The starting design is a 75-residue, three-helix minibinder set against a largely helical surface of an ArsR family transcriptional regulator from an unclassified Ochrobactrum.

Target: MSENDIFKALADPTRRAIYEKLATGSLNASALREGMEISQPAMSQHLAVLRGASLVREEKRGRFVNYEVDPDGLALMAQWLMKYRAYWPARIDALKDLLKDMDQ

Starting design: SEVKKLLKELYEEQEKNKKPVDELLKKKPEILKKLEGIEGSEKYKKIKEKFAEFESGDYEKLKIFLKVIKAYIEN

A model of the two together, with the target as the first chain:
Amino acid sequence: MSENDIFKALADPTRRAIYEKLATGSLNASALREGMEISQPAMSQHLAVLRGASLVREEKRGRFVNYEVDPDGLALMAQWLMKYRAYWPARIDALKDLLKDMDQ
Amino acid sequence: SEVKKLLKELYEEQEKNKKPVDELLKKKPEILKKLEGIEGSEKYKKIKEKFAEFESGDYEKLKIFLKVIKAYIEN
């Protein structure tokens, strides 16, 4: 499982919206669909992609399934962010250096 | 938890680092207009390449990861 798998799963705006709903608490698929213009089969496919990326996990209670944020996906995103802590400041500094002669 | 505390610290650090990038990207059209006189130069090419680094790839990952992490740490 890699941060690229997470990025691909979250590149779809609908899957981002689903994840953000689940960040507020666990929900079943019907509750997730409220306010979204997607079919039940489309929701099921989105949830499968999110589960495959370790972003969402199932909690089964008998015949009912709730979904919740999976801590494994959060840990992978954190690992990527820690790896790139110095990368972004250095790149903005490099661009600023190229531009400073132009302020004259 | 330790994960949530780490995520909050990472989120705050990365948002601080991202802010000057966002501000510079808003000024990009204005900056490139000022540089029309050296269009074709090696310096102009490097400036465009550096802007392109912030408009694709890893910067998109940064934006997306921060958005979803924010949703989690706020709830």

Binder helix 1 runs along the target from Ala78 to Met102, helix 2 lies against target Trp88, Arg91 and Leu95, and helix 3 covers target Phe7, Met77 and Trp80. All structures and outcomes here come from a model's predictions, not from measurement.

The first round, K61F+N75R, is predicted to be damaging. Binder Lys61 makes a salt bridge with target Glu3 and a hydrogen bond to Asn4, and phenylalanine can supply neither. Binder Arg75 also loses touch with target Ala23. The starting design remains the parent sequence.

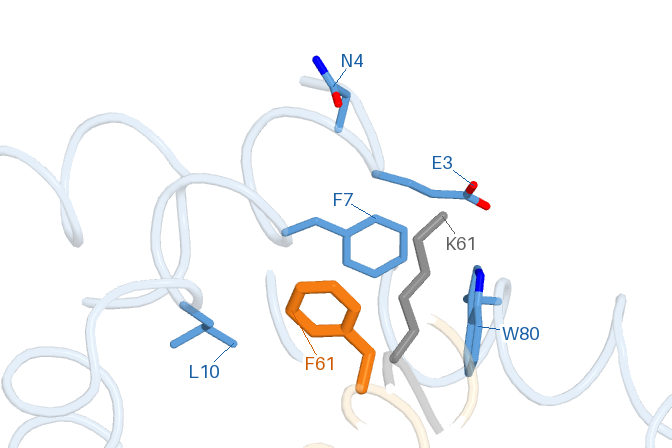
K61F beside target Glu3, Asn4, Phe7, Leu10 and Trp80, with the old side chain gray, the new one orange and target residues blue. Throughout, dashed lines are the polar contacts of just the one model drawn; the discussion ignores those that don't recur across predictions.

F65W+I69V is less likely to bind, by the model. Binder Trp65 meets the same partners as phenylalanine, and position 69 only grazes the target either way. The neighboring salt bridge from binder Lys61 to target Glu3 disappears, perhaps disturbed by the larger ring.

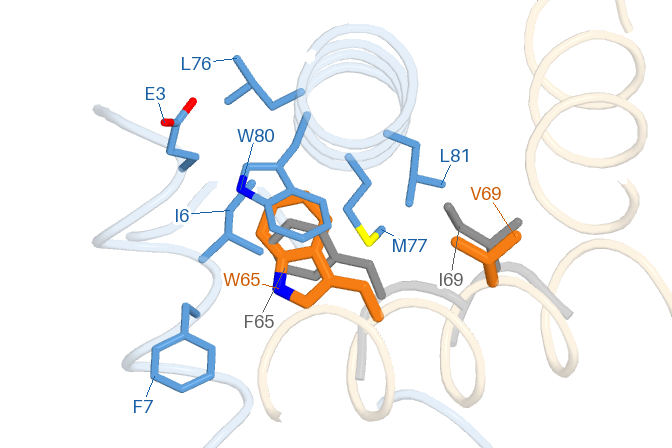
F65W+I69V among target Phe7, Met77, Trp80 and Leu81.

Q14F+K50I is predicted to be advantageous and becomes the parent sequence. Binder Phe14 gives up a hydrogen bond to the backbone of target Leu81 but spreads across Leu81, Tyr84 and Arg85. Binder Ile50 removes a positive charge near target Arg91 and lies against Arg91, Ala94 and Leu95. Either could explain the gain.

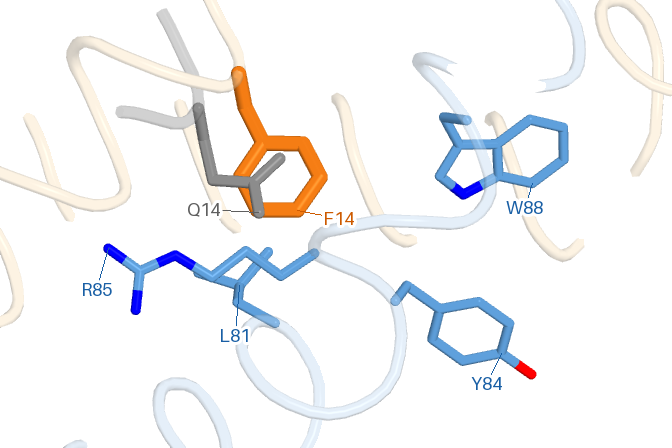
Q14F with target Leu81, Tyr84, Arg85 and Trp88.

With E9D+F14I, the model rates binding less likely. Binder Ile14 keeps target Arg85 but loses Leu81 and Tyr84, suggesting that the ring's reach matters. Binder Asp9 gives up only a faint contact with target Arg85.

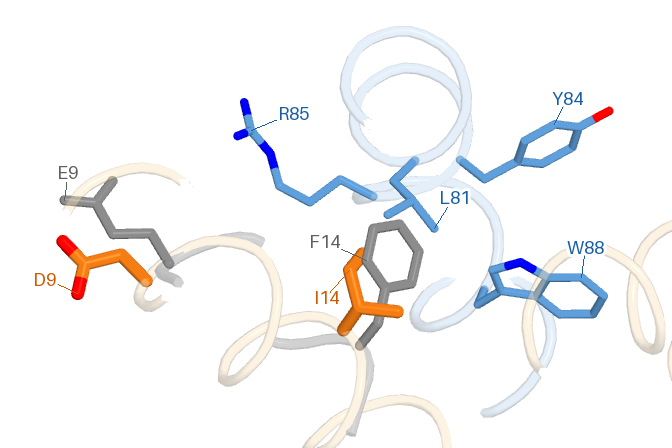
E9D+F14I near target Leu81, Tyr84 and Arg85.

Y59G+A71P is predicted to be tolerated, without displacing the parent sequence. Binder Gly59 loses the tyrosine's contact with target Trp88, while binder Pro71 rests on target Glu20 as alanine does. Both residues usually weaken helices, yet no net cost appears.

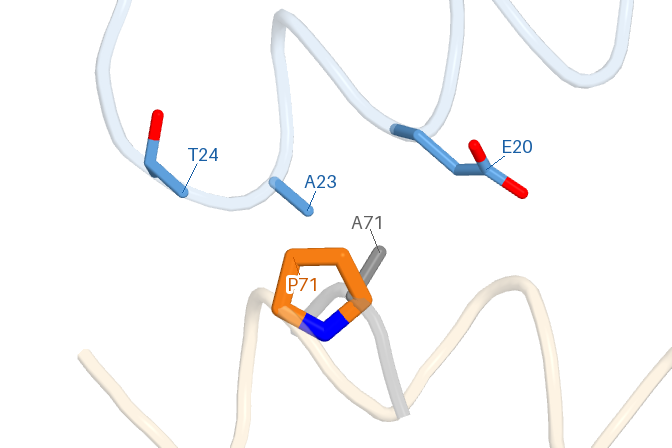
A71P beside target Glu20, Ala23 and Thr24.

For K46A+E53R, the prediction is damaging. Binder Arg53 retains a hydrogen bond to target Tyr87, but replaces the salt bridge to Arg91 with like charges and leaves Trp88. Binder position 46 hardly reaches the target before or after. The cost cannot be assigned to either change alone.

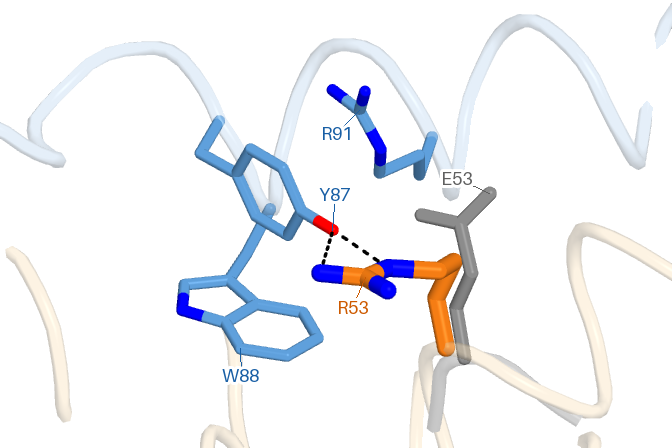
E53R with target Tyr87, Trp88 and Arg91.

I47V+E53R is far less likely to bind, by the model. Binder Arg53 again faces target Arg91, now without the Tyr87 hydrogen bond. Binder Val47, one carbon smaller than isoleucine, keeps target Leu95 and Leu98 but misses Leu99, so poorer filling of this leucine patch may deepen the loss.

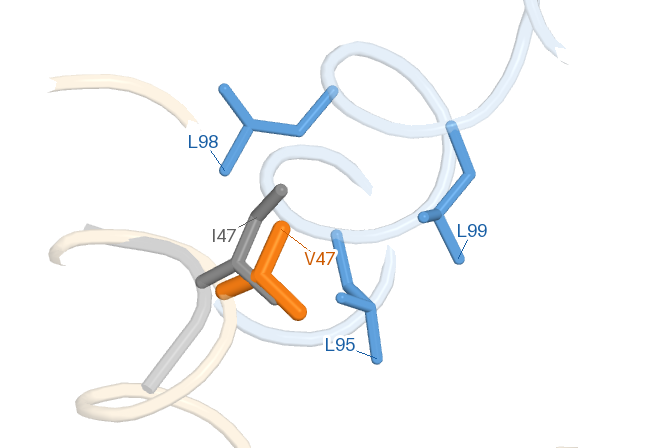
I47V against target Leu95, Leu98 and Leu99.

V21I+K67E is more likely to bind, by the model, and is carried forward. Binder Ile21 adds target Trp88 to its contact with Ile92. Binder Glu67 trades partners, pairing with target Arg16 while sitting near the like-charged target Glu20, the reverse of lysine's arrangement. Better packing, a better charge pairing or both may be responsible.

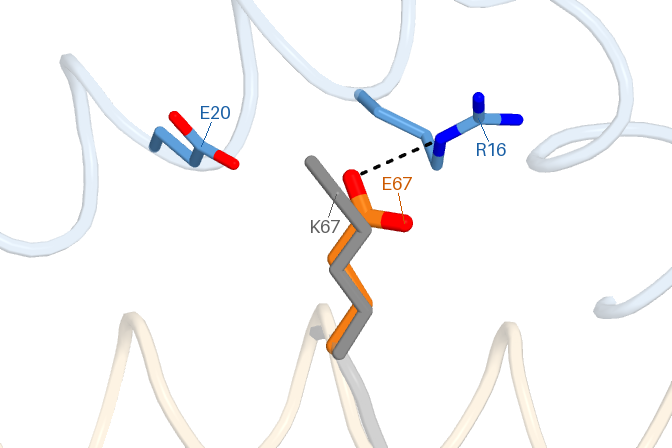
K67E with target Arg16 and Glu20.

E53R+L62M comes out as tolerated in the prediction, and the parent sequence stays. Binder Met62 keeps target Trp80 and Trp88 and adds Leu81. Binder Arg53 again forfeits the Arg91 salt bridge, so either that pair is dispensable here or methionine compensates.

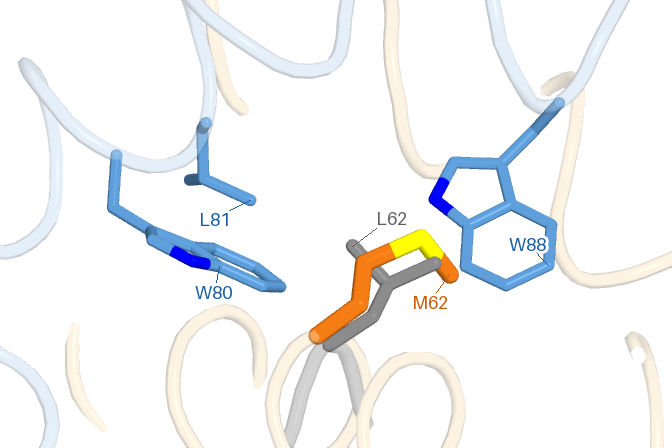
L62M among target Trp80, Leu81 and Trp88.

F14L+I50P+D58A is predicted to be severely damaging. Binder Leu14 loses target Tyr84 and Trp88, both reached by the parent's phenylalanine. Binder Pro50 loses target Arg91 and may distort helix 2, while binder Ala58 only brushes the target tryptophans. Their shares cannot be separated.

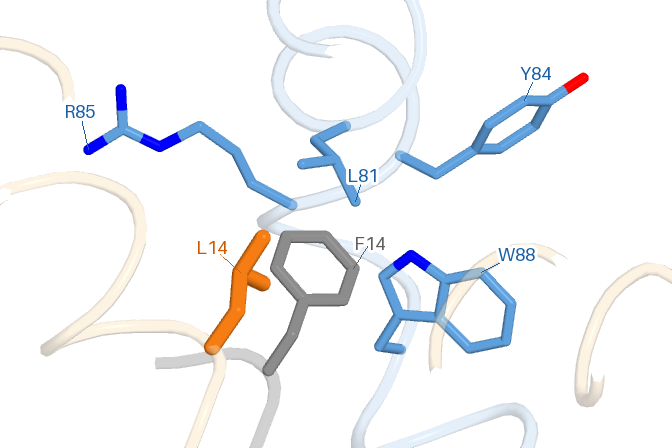
F14L with target Leu81, Tyr84, Arg85 and Trp88.

The model also finds F51M+Y59Q far less likely to bind. Binder Met51 nearly lets go of target Leu95, as binder Gln59 does of Trp88, and binder Asn17 and Ile21 lose Trp88 too. Since glycine at 59 was tolerated, losing Phe51 is the stronger suspect, though glutamine may carry its own cost.

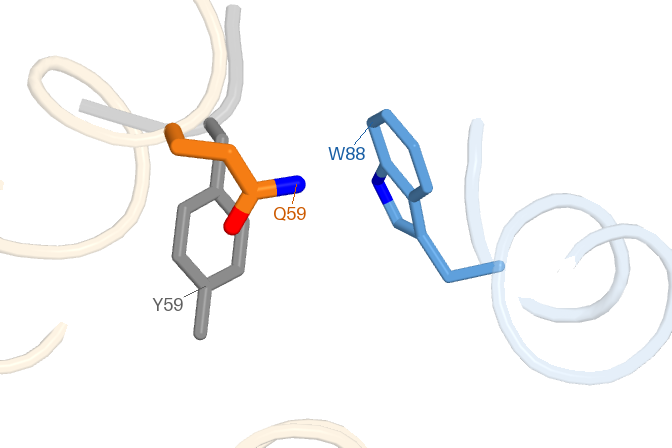
Y59Q beside target Trp88.

V3L+P20E+K46R is predicted to be advantageous, giving a new parent sequence. Binder Leu3 reaches target Pro71 and Ala75, where valine has no lasting contact. Binder Glu20 removes a proline from helix 1, keeps target Ile92 and pairs with Lys96. Binder Arg46 settles on target Leu98, though close to the positive Arg91.

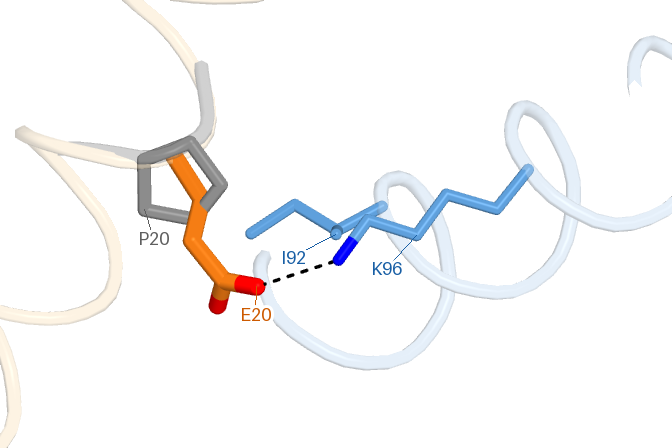
P20E with target Ile92 and Lys96.

E20Y+I21F+E60M is strongly damaging in the prediction. Binder Phe21 loses both target Trp88 and Ile92, plausibly because the ring cannot fit where isoleucine does. Binder Tyr20 still touches target Lys96 but without a salt bridge, and binder Met60 stays on target Phe7.

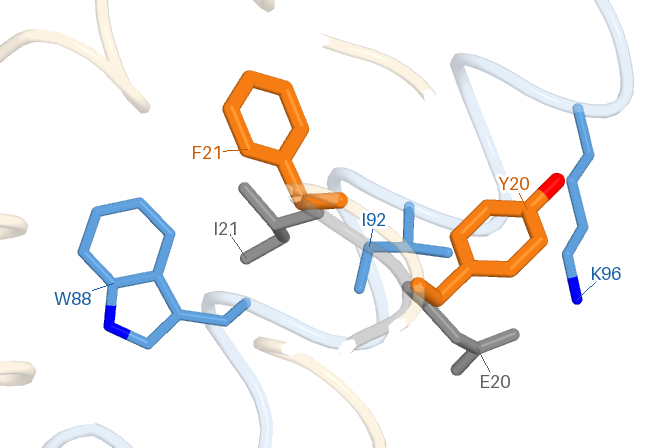
E20Y+I21F near target Trp88, Ile92 and Lys96.

K34F+E60F+F65Y is predicted to be tolerated and is not retained. Binder Tyr65 preserves the phenylalanine's contacts, adding target Leu10 and a hydrogen bond to Glu3. Binder Phe60 stays on target Phe7, and binder Phe34 adds Gln104 to Met102. The extra contacts bring no evident gain.

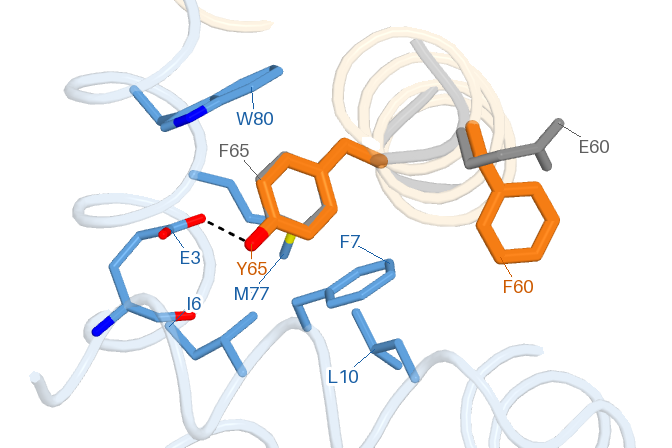
E60F+F65Y with target Glu3, Phe7, Leu10, Met77 and Trp80.

By the model, L3I+F65H is less likely to bind. Binder Ile3 loses target Pro71 and only skims Ala75. Binder His65, smaller and more polar than phenylalanine, loses target Glu3 and Ile6. Thinner packing at either site could be the cause.

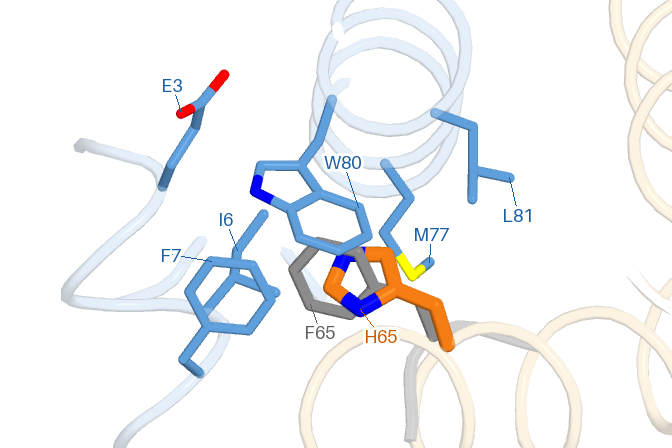
F65H among target Glu3, Ile6, Phe7, Met77 and Trp80.

E20I+K34I is tolerated in the model, leaving the parent sequence in place. Binder Ile20 keeps target Ile92 without pairing with Lys96, and binder Ile34 scarcely reaches target Met102. Neither weakened interaction looks essential.

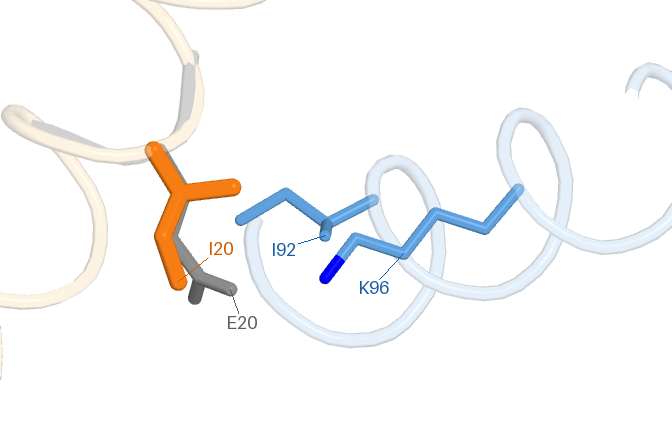
E20I beside target Ile92 and Lys96.

E20A+R46K is likewise predicted to be tolerated, with no improvement. Binder Ala20 still touches target Ile92, and binder Lys46 touches Leu98. The earlier three-change gain therefore seems to need neither the Lys96 salt bridge nor arginine at 46, which points to binder Leu3 or the removal of Pro20.

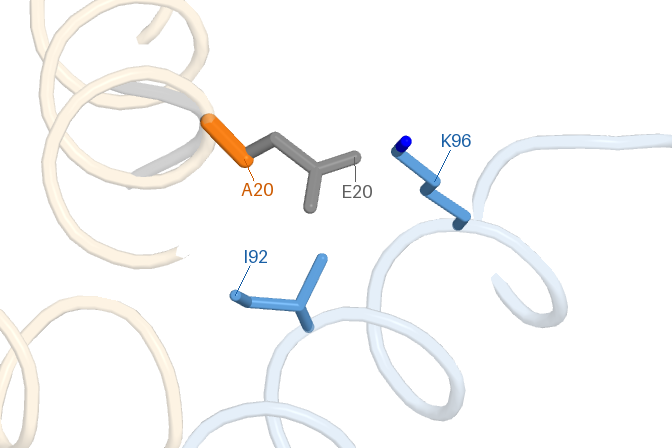
E20A beside target Ile92 and Lys96.

The prediction for E53W+F54H is damaging. Binder Phe54 nestles among target Trp88, Arg91, Ile92 and Leu95, whereas histidine holds no stable contact, probably suiting this greasy site poorly. Binder Trp53 touches target Trp88 but gives up the polar links to Tyr87 and Arg91.

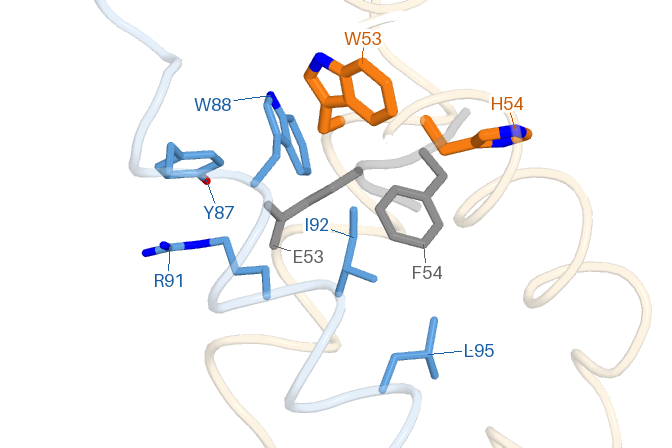
E53W+F54H with target Tyr87, Trp88, Arg91, Ile92 and Leu95.

E9D+D58R is predicted to be tolerated and is not adopted. Binder Asp9 loses the salt bridge that Glu9 now makes with target Arg85. Binder Arg58 lies along target Trp80, Tyr84, Tyr87 and Trp88, moving its hydrogen bond from Tyr84 to Tyr87. These effects may cancel, or both may be small.

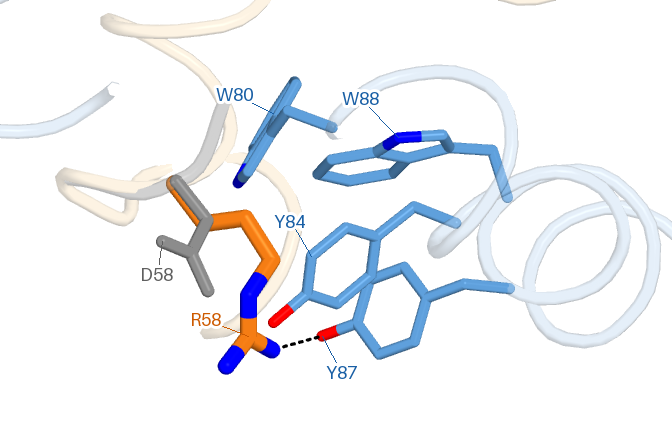
D58R among target Trp80, Tyr84, Tyr87 and Trp88.

The best design carries V3L+Q14F+P20E+V21I+K46R+K50I+K67E. By the model, it is far more likely to bind than the start, and its interface is confidently predicted.

Final design: SELKKLLKELYEEFEKNKKEIDELLKKKPEILKKLEGIEGSEKYKRIKEIFAEFESGDYEKLKIFLEVIKAYIEN

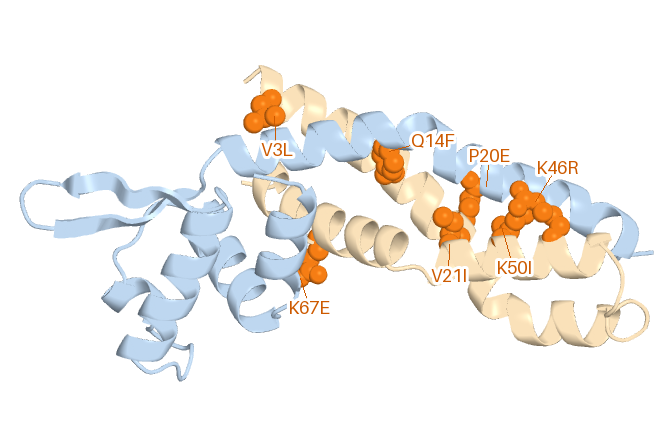
The final complex, with the target pale blue, the binder pale orange and side chains that differ from the start as orange spheres.

The predictions favor well-fitted hydrophobic side chains along this target's helices, although changes came in groups and individual roles remain inferences. The binder does best with phenylalanine at 14, against target Leu81, Tyr84 and Trp88, and isoleucine at 21, against Trp88 and Ile92. Binder Ile47, Ile50, Phe51 and Phe54 cover the target stretch around Leu95, and binder Leu3 reaches target Pro71 and Ala75. At binder position 65, phenylalanine or tyrosine suits the site formed by target Phe7, Met77 and Trp80.

Among the binder's charges, the predictions favor Lys61 facing target Glu3 and Glu67 facing Arg16. Glu53 is a reasonable partner for target Arg91 but not indispensable, and binder positions 20, 34 and 60 accept varied side chains. The changes to avoid, going by the predictions, are aliphatic replacements for binder Phe14, a bulky ring at 21, trimming Ile47, proline at 50, losing the phenylalanines at 51 or 54, and histidine or tryptophan at 65.